Designing a nanobody against a Rhizobium formyl transferase domain protein

The target is the formyl transferase N-terminal domain-containing protein from Rhizobium sp. Root149.

Target sequence: MPDHIREQARYCIGYHPSLLPLHPGKIAVAEAIAAGDRVTGGTVYHLTDAMDGGPIAFQDWCFIGKGETPADLWRRALGPMGLELLLKTVDHLAAYGFIPAEEQERV

Starting nanobody, numbered sequentially rather than by an antibody scheme: QVQLVESGGGLVQAGGSLRLSCAASGFISRLFMEWWYRQAPGKEREWVAAINTFTGTKWYADSVKGRFTISRDNAKNTVYLQMNSLKPEDTAVYYCNVIVIGKGRRTEDYWGQGTQVTVSA

Predicted starting complex, target first:
Amino acid sequence: MPDHIREQARYCIGYHPSLLPLHPGKIAVAEAIAAGDRVTGGTVYHLTDAMDGGPIAFQDWCFIGKGETPADLWRRALGPMGLELLLKTVDHLAAYGFIPAEEQERV
Amino acid sequence: QVQLVESGGGLVQAGGSLRLSCAASGFISRLFMEWWYRQAPGKEREWVAAINTFTGTKWYADSVKGRFTISRDNAKNTVYLQMNSLKPEDTAVYYCNVIVIGKGRRTEDYWGQGTQVTVSA
């Protein structure tokens, strides 16, 4: 087989509704609210064996409304943010041939 | 304890430029997000620019896009706000704000004292 045939890059990406490395895990939106955080956000990241710990591709932030429930925060901001960030990820891959990867800071 | 000191404010004519600085000191373990906010008299404090200290990603409020630039000097733990094409409505006290990762993955929130920017017509 010619040596110019390379194994195609395969990306496994996810969206997590927090400013990773903050609030990893299944209840991230509720945790940010319960912690009294003034801001939260969403992170598109590379899936690895570490839960929510893979390198970051893209991230954005938003304010948490006073008294806002996790469902309202998701619907208002974190869900739409996820769509926007995933589209940005796809567009970046199409334009540049790779997805950015910034290792998460140890916390 | 993180301490933030803003500088660079002053009086400038409309169309002019100023560069604000915010130097961070103290127990700076992990700066995560840095903002510039402003507050005009009788108004609520509003953010104008933000930067992620790890990725360098930058955000701007619509009212300042194209005119203001946030940047960071990692060696000096200093964030800057370059303000060009200043307008009278930019008159405000400008504050820097940082969020750091504290114990138990809770955020810790620190504010500077503010620096006055006055833009005359």
């Amino acid at each position: 087989m010619p040596d110019h045939i390379r194994e195609q890059a395969r990306y496994c990406i996810g969206y997590h509704p927090s400013l990773l490395p903050l609030h990893p895990g299944k209840i991230a939106v509720a945790e940010a609210i319960a912690a009294g955080d003034r801001v939260t956000g969403g992170t598109v990241y590379h899936l690895t064996d570490a839960m929510d710990g893979g390198p970051i591709a893209f991230q954005d932030w938003c304010f948490i409304g006073k008294g806002e429930t996790p469902a309202d925060l998701w619907r208002r901001a974190l869900g739409p943010m996820g769509l926007e960030l995933l589209l940005k990820t796809v567009d970046h891959l199409a334009a540049y041939g790779f997805i950015p990867a910034e290792e998460q800071e140890r916390v | 304890q993180v301490q933030l000191v803003e500088s660079g404010g002053g009086l400038v004519q409309a169309g002019g430029s100023l560069r604000l600085s915010c130097a961070a000191s103290g127990f700076i373990s992990r700066l995560f997000m840095e903002w510039w906010y402003r507050q005009a008299p009788g108004k609520e404090r509003e953010w104008v620019a933000a930067i992620n200290t790890f990725t360098g990603t930058k955000w701007y409020a619509d009212s300042v896009k194209g005119r203001f630039t946030i940047s960071r000097d990692n060696a000096k733990n200093t964030v800057y706000l370059q303000m060009n094409s200043l307008k009278p409505e930019d008159t405000a006290v400008y504050y820097c704000n940082v969020i750091v990762i504290g114990k138990g993955r809770r955020t810790e929130d620190y504010w500077g004292q503010g620096t006055q920017v006055t833009v005359s017509a």

Every structure here is a prediction, and every binding outcome is drawn from those predictions without any measurement.

1. What happens when the starting binder, the first incumbent, has serine 29 changed to lysine, arginine 106 to leucine and aspartate 109 to alanine? The combination is predicted to be very harmful. In the incumbent, Asp109 of CDR3 forms a salt bridge with target Arg38, while Ser29 and Arg106 only graze target Glu105 and Ala35. The variant cannot be placed reliably on the target. Losing the salt bridge is a plausible cause, but no swap is tested alone.

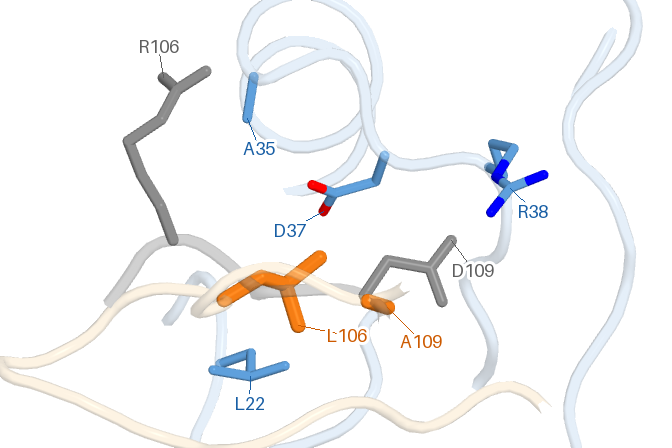
Binder arginine 106 to leucine and aspartate 109 to alanine, with old side chains in gray, new ones in orange, and target Leu22, Ala35, Asp37 and Arg38 in blue. These views use one predicted model apiece and draw its polar contacts as dashes; the discussion ignores those that don't recur across predictions.

2. How does the binder respond to changing alanine 50 to threonine? This swap is predicted to be harmful. Ala50, in CDR2, rests its methyl group against target Trp61, and with threonine there is no dependable model of the complex. The space beside the target's ring probably suits a small nonpolar side chain better than a branched one bearing a hydroxyl.

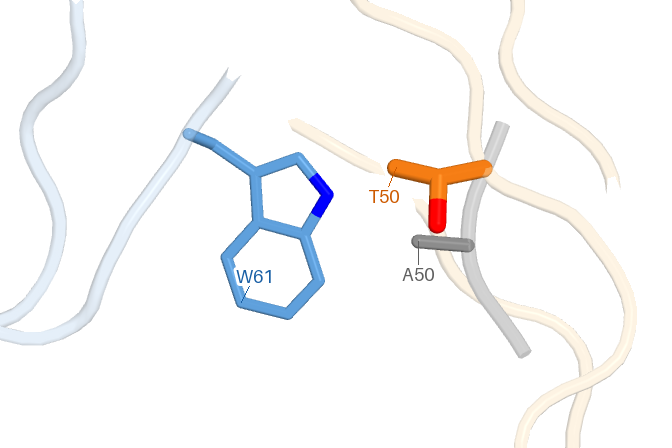
Binder alanine 50 to threonine, beside target Trp61.

3. What about alanine 50 to glutamate, with arginine 105 to asparagine and arginine 106 to serine? The variant is predicted to be severely harmful. The incumbent's Ala50 lies against target Trp61, and its Arg105 against target Pro24 and Val107, while its Arg106 hardly reaches the target. The variant's placement is uncertain. A charge beside Trp61 and a shorter side chain at binder position 105 could each be costly.

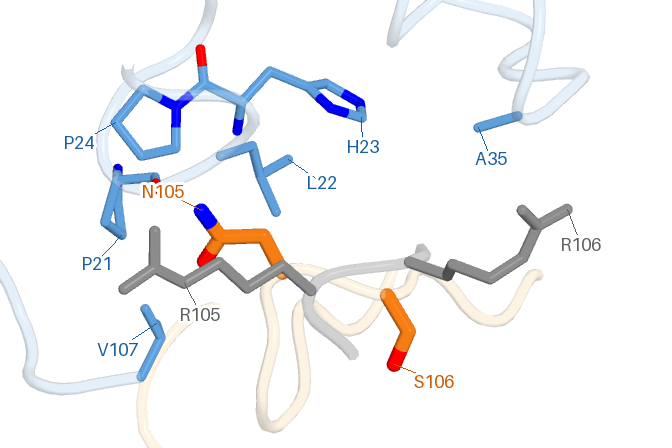
Binder arginine 105 to asparagine and arginine 106 to serine, overlaid on the incumbent's pose near target Pro24, Ala35 and Val107.

4. What follows from changing tryptophan 59 to asparagine in CDR2? The predicted effect is harmful. Binder Trp59 hydrogen-bonds to target Asp60 and lies against both Asp60 and Trp61, whereas asparagine only brushes Trp61. Binder Phe54 gains a contact with target Gln59, but this apparently cannot make up for the broad indole ring and its hydrogen bond.

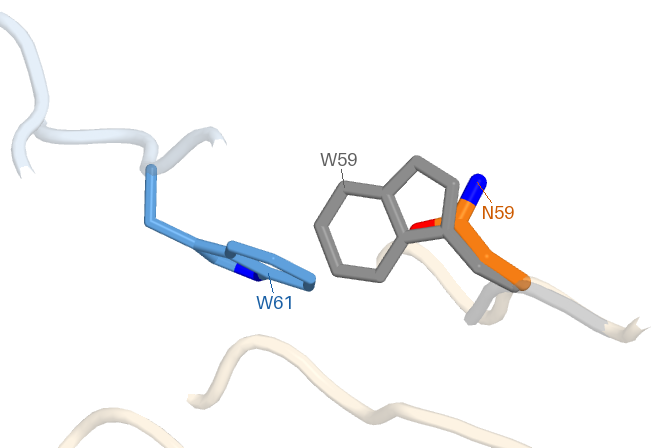
Binder tryptophan 59 to asparagine near target Trp61, with the incumbent overlaid on the variant's pose.

5. How does a variant fare with arginine 30 to tryptophan, tryptophan 59 to arginine and asparagine 97 to aspartate? Together these are predicted to be harmful. Binder Trp30 keeps the contact with target Glu105. Arg59 forms a salt bridge with target Asp60 and still meets Trp61, and Asp97 turns a hydrogen bond to target Arg38 into a salt bridge. These reasonable-looking contacts do not explain the result, though the missing indole at position 59 is a suspect.

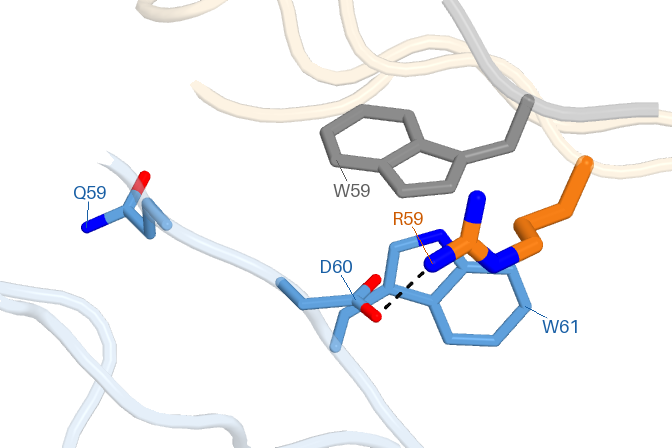
Binder tryptophan 59 to arginine, with target Gln59, Asp60 and Trp61.

6. What comes of leucine 31 to phenylalanine, threonine 55 to isoleucine and lysine 103 to arginine? The set is predicted to be helpful, and this variant becomes the incumbent. Thr55 in CDR2 has no lasting contact, but Ile55 settles against target Ile56 and Glu102. Binder positions 31 and 103 make no consistent contact before or after, although Phe32 gains one with target Pro21. The added nonpolar surface at 55 may contribute, but this variant cannot separate the swaps.

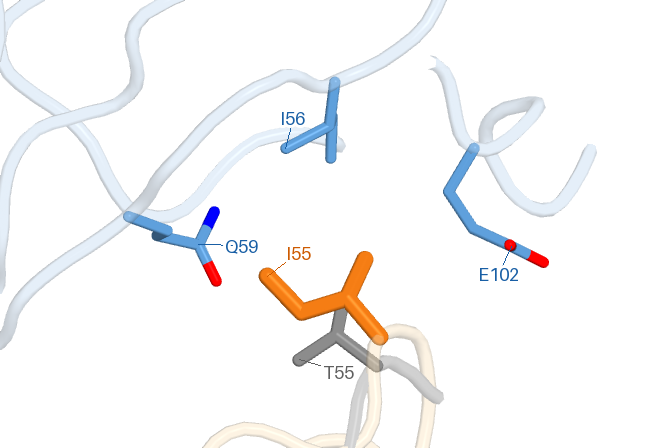
Binder threonine 55 to isoleucine, with target Ile56, Gln59 and Glu102.

7. Next door in CDR2, what does phenylalanine 54 to glycine do? It is predicted to be helpful and is carried forward. Phe54 leans on target Glu105, while glycine only skims target Glu102, so the contacts do not account for the gain. Perhaps removing the ring relieves crowding, or glycine lets the loop turn more comfortably.

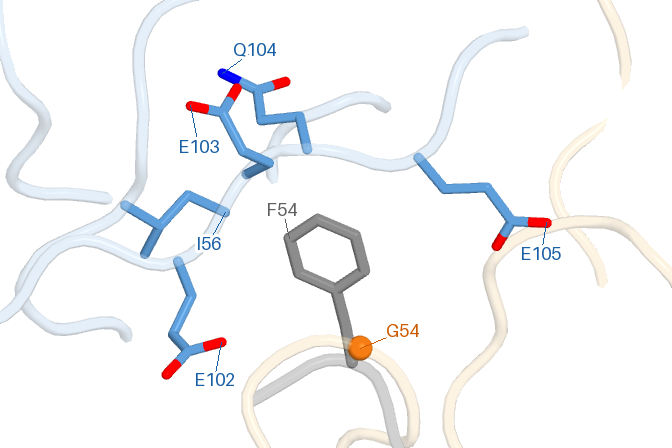
Binder phenylalanine 54 to glycine, near target Ile56, Glu102 and Glu105.

8. How does the new incumbent take tryptophan 59 to isoleucine? This is predicted to be very harmful. Trp59 supplies a hydrogen bond to target Asp60 and a flat face against Asp60 and Trp61, and the isoleucine variant has no trustworthy placement. Being hydrophobic seems insufficient here, since a short, branched side chain offers neither the ring nor its hydrogen-bond donor.

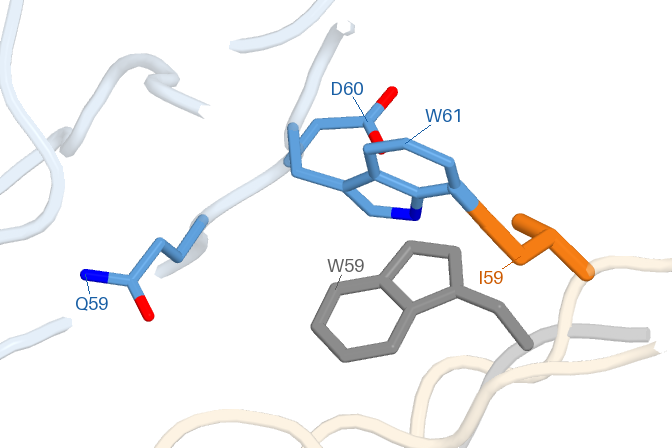
Binder tryptophan 59 to isoleucine, beside target Gln59, Asp60 and Trp61.

9. What is the effect of tryptophan 35 to phenylalanine in CDR1? The swap is predicted to be harmful. Both side chains sit against target Val39 and Trp61, so no lost partner explains the difference. The smaller ring presumably covers this nonpolar patch less fully.

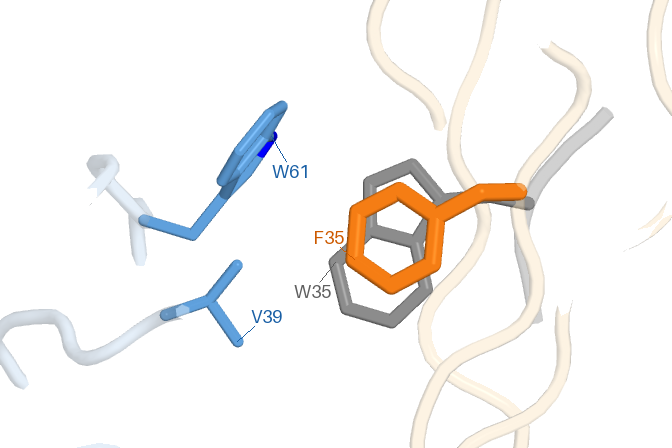
Binder tryptophan 35 to phenylalanine, with target Val39 and Trp61.

10. What if tryptophan 59 to isoleucine comes with arginine 106 to tyrosine? The pair is predicted to be strongly harmful. Binder Arg106 has no stable contact in the incumbent, whereas Trp59 engages target Asp60 and Trp61. Again the complex cannot be modelled with confidence. Isoleucine alone gives a similar outcome in variant 8, so it is probably enough to explain this one, and the tyrosine brings no evident rescue.

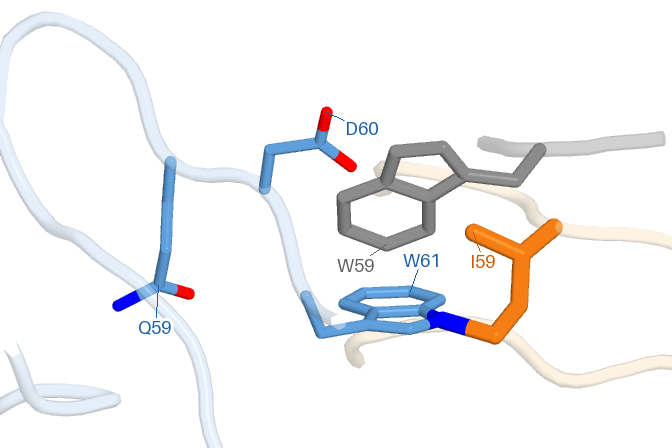
The tryptophan 59 to isoleucine swap in this binder, near target Gln59, Asp60 and Trp61.

11. How does isoleucine 99 to valine in CDR3 turn out? It is predicted to be harmful. Ile99 lightly touches target Arg38 and Val39, and valine, one carbon smaller, keeps only the touch on Arg38. Binder Phe32 meanwhile gains contact with target Leu20. Such small shifts explain little, though Ile99 may help fill the interface or support its own loop.

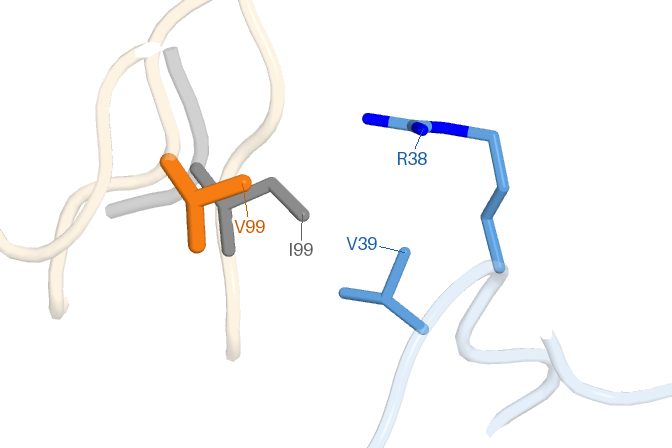
Binder isoleucine 99 to valine, near target Arg38 and Val39.

12. What does changing isoleucine 55 to alanine do? The change is predicted to be very harmful. Ile55 nestles against target Ile56 and Glu102, but alanine loses Ile56 and scarcely reaches Glu102. A new salt bridge from binder Arg30 to target Glu105 does not compensate. This single swap shows that position 55 matters in the models, and it supports the idea that isoleucine contributes to the gain in variant 6.

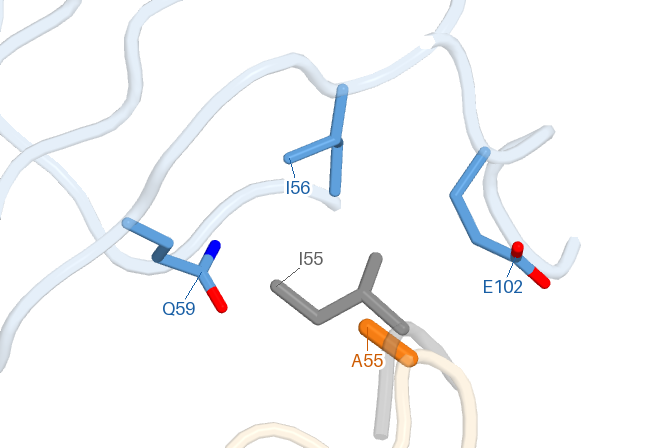
Binder isoleucine 55 to alanine, with target Ile56, Gln59 and Glu102.

13. Where does phenylalanine 31 to methionine leave the binder? The swap is predicted to be harmless, with no clear gain, so the incumbent keeps Phe31. In the incumbent's model, this CDR1 residue now meets target Pro21 and Glu105 and has a backbone hydrogen bond to Glu105. Methionine merely grazes Glu105. Since Phe31 lacks those contacts in variant 6, they are probably changeable and of little weight.

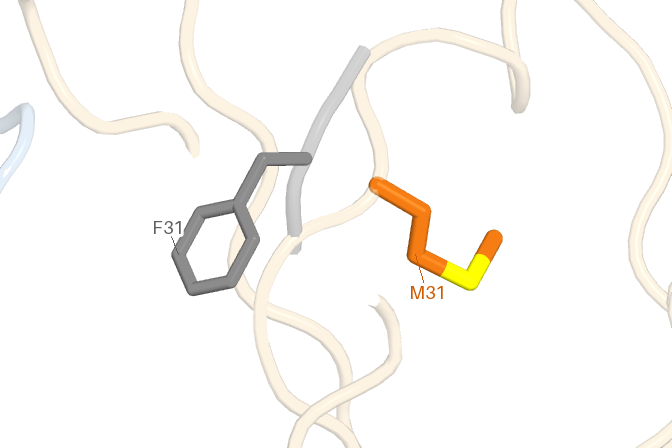
Binder phenylalanine 31 to methionine, with the incumbent overlaid on the variant's pose and no target residue near enough to draw.

14. What happens with three CDR2 swaps, glycine 54 to alanine, isoleucine 55 to phenylalanine and tryptophan 59 to tyrosine? They are predicted to be severely harmful as a group. Ala54 still skims target Glu102, and Phe55 still meets target Ile56 and Glu102. Tyr59 stays against target Asp60 and Trp61 but lacks the hydrogen bond to Asp60. That loss may matter, as may extra bulk at 54 and 55, but their shares are unknown.

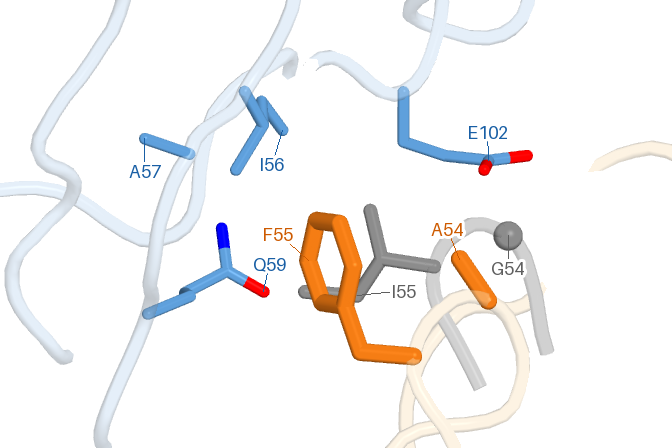
Binder isoleucine 55 to phenylalanine and glycine 54 to alanine, near target Ile56, Gln59 and Glu102.

15. What results from tryptophan 35 to proline, isoleucine 55 to leucine and aspartate 109 to phenylalanine? This variant is predicted to be highly harmful. In the incumbent, Trp35 covers target Val39 and Trp61, Ile55 meets target Ile56 and Glu102, and Asp109 pairs with target Arg38. No reliable arrangement emerges for the variant. Proline removes the aromatic surface and may distort the strand, while phenylalanine cannot form the salt bridge, so little can be concluded about leucine itself.

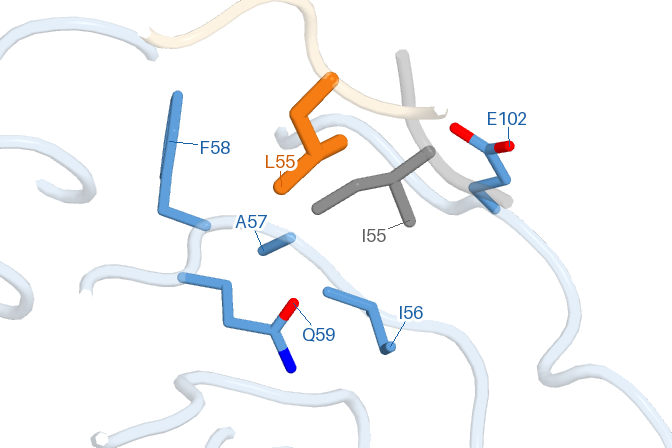
Binder isoleucine 55 to leucine, near target Ile56, Phe58, Gln59 and Glu102.

16. How do asparagine 52 to arginine and isoleucine 101 to leucine fare together? They are predicted to be very helpful, and both enter the incumbent. Asn52 in CDR2 hydrogen-bonds to target Gln59. The longer, positively charged arginine keeps that bond, adds one to the backbone of target Leu20 and forms a salt bridge with target Glu105. In CDR3, Leu101 retains target Leu22 but trades Pro21 and Val107 for Glu105. Binder Phe32 also gains contact with Glu105, while binder Thr107 loses its hydrogen bond to target Asp37. Arginine's polar network is an attractive explanation, though neither swap is isolated.

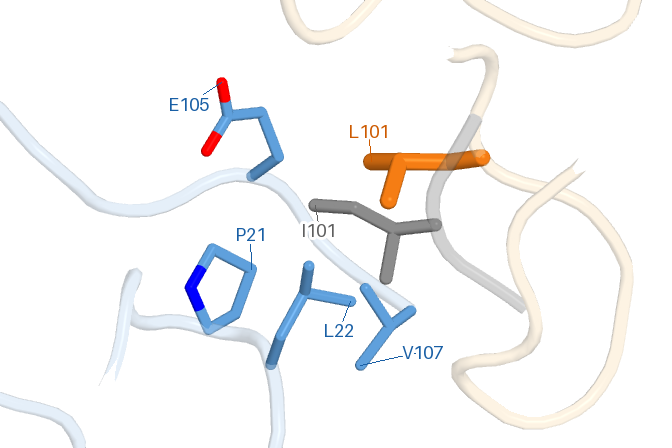
Binder isoleucine 101 to leucine, with target Pro21, Leu22, Glu105 and Val107.

17. What does tryptophan 59 to histidine do to this incumbent? The predicted effect is harmful. Histidine preserves the hydrogen bond to target Asp60 and the contacts with Asp60 and Trp61, so the partners alone give no explanation. Taken with the other swaps here, this suggests that the size of tryptophan's ring matters as well as its ability to donate a hydrogen bond.

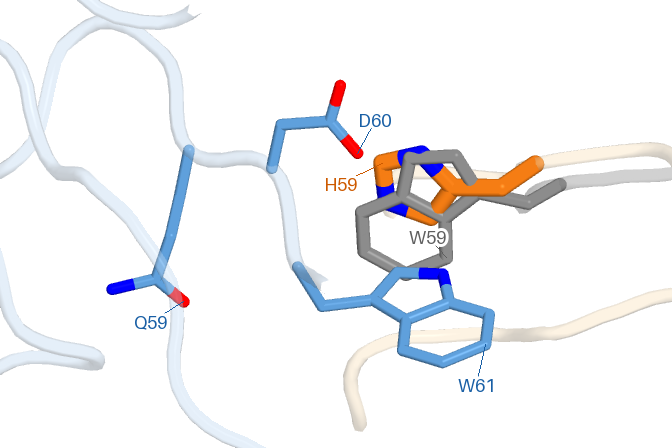
Binder tryptophan 59 to histidine, beside target Gln59, Asp60 and Trp61.

18. What about arginine 52 to valine with arginine 105 to tyrosine? The pair is predicted to be very harmful. Val52 loses the bonds to target Leu20, Gln59 and Glu105, keeping only a faint touch on Gln59. Tyr105 still lies against target Pro24 and Val107 but lacks arginine's hydrogen bond to the backbone of target Pro21. Binder Phe32 and Leu101 both lose target Glu105, although Thr107 regains its bond to target Asp37. This fits an important role for Arg52, but the swap at 105 may share the cost.

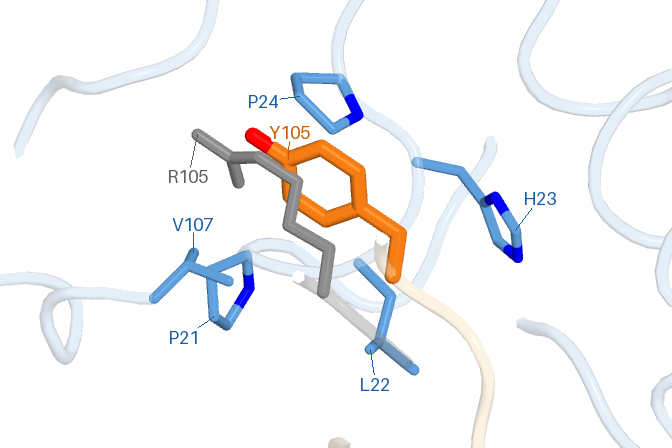
Binder arginine 105 to tyrosine, near target Pro21, Pro24 and Val107.

The best design overall is variant 16, which is predicted to be a large improvement on the start. It carries Phe31, Ile55 and Arg103 from variant 6, Gly54 from variant 7, and its own Arg52 and Leu101.

Its sequence is: QVQLVESGGGLVQAGGSLRLSCAASGFISRFFMEWWYRQAPGKEREWVAAIRTGIGTKWYADSVKGRFTISRDNAKNTVYLQMNSLKPEDTAVYYCNVIVLGRGRRTEDYWGQGTQVTVSA

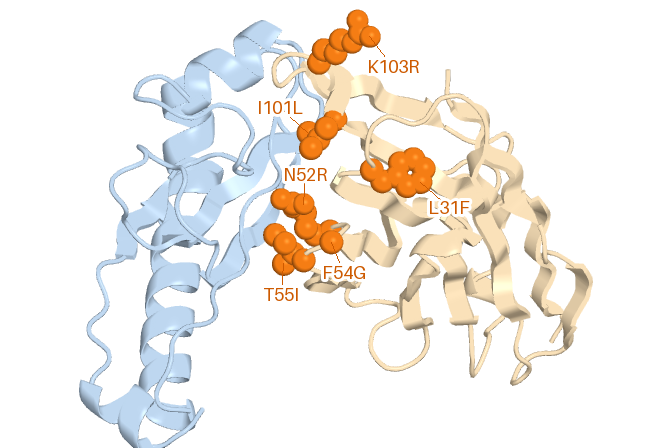
The whole final complex, with the target in pale blue, the binder in pale orange and the side chains that differ from the start as orange spheres.

The predictions favor a binder that surrounds target Trp61 with closely fitted nonpolar side chains, here Met33, Trp35, Trp47, Ala50 and Trp59, while framework Tyr37 and Trp47 cover target Phe63. Single swaps support tryptophan at binder positions 35 and 59, a small alanine at 50, and isoleucine over valine at 99. In CDR2, the models also prefer isoleucine at 55, against target Ile56 and Glu102, and glycine over phenylalanine beside it.

Around that core, they favor complementary charges. Binder Arg52 reaches target Glu105, Gln59 and the Leu20 backbone, while binder Asp109, Asn97 and Tyr37 engage target Arg38. Binder Phe32, Leu101, Arg105 and Thr107 cover the target loop from Leu19 to Pro24. These assignments are less certain, because they rest on modelled contacts and grouped swaps.

The predictions argue against smaller rings at binder positions 35 and 59, nonaromatic residues at 59, added bulk or polarity at 50, and shortening 55 or 99. More tentatively, they discourage removing the charges at 52 and 109. Keeping the same contact partners, or adding a salt bridge, does not by itself preserve predicted binding.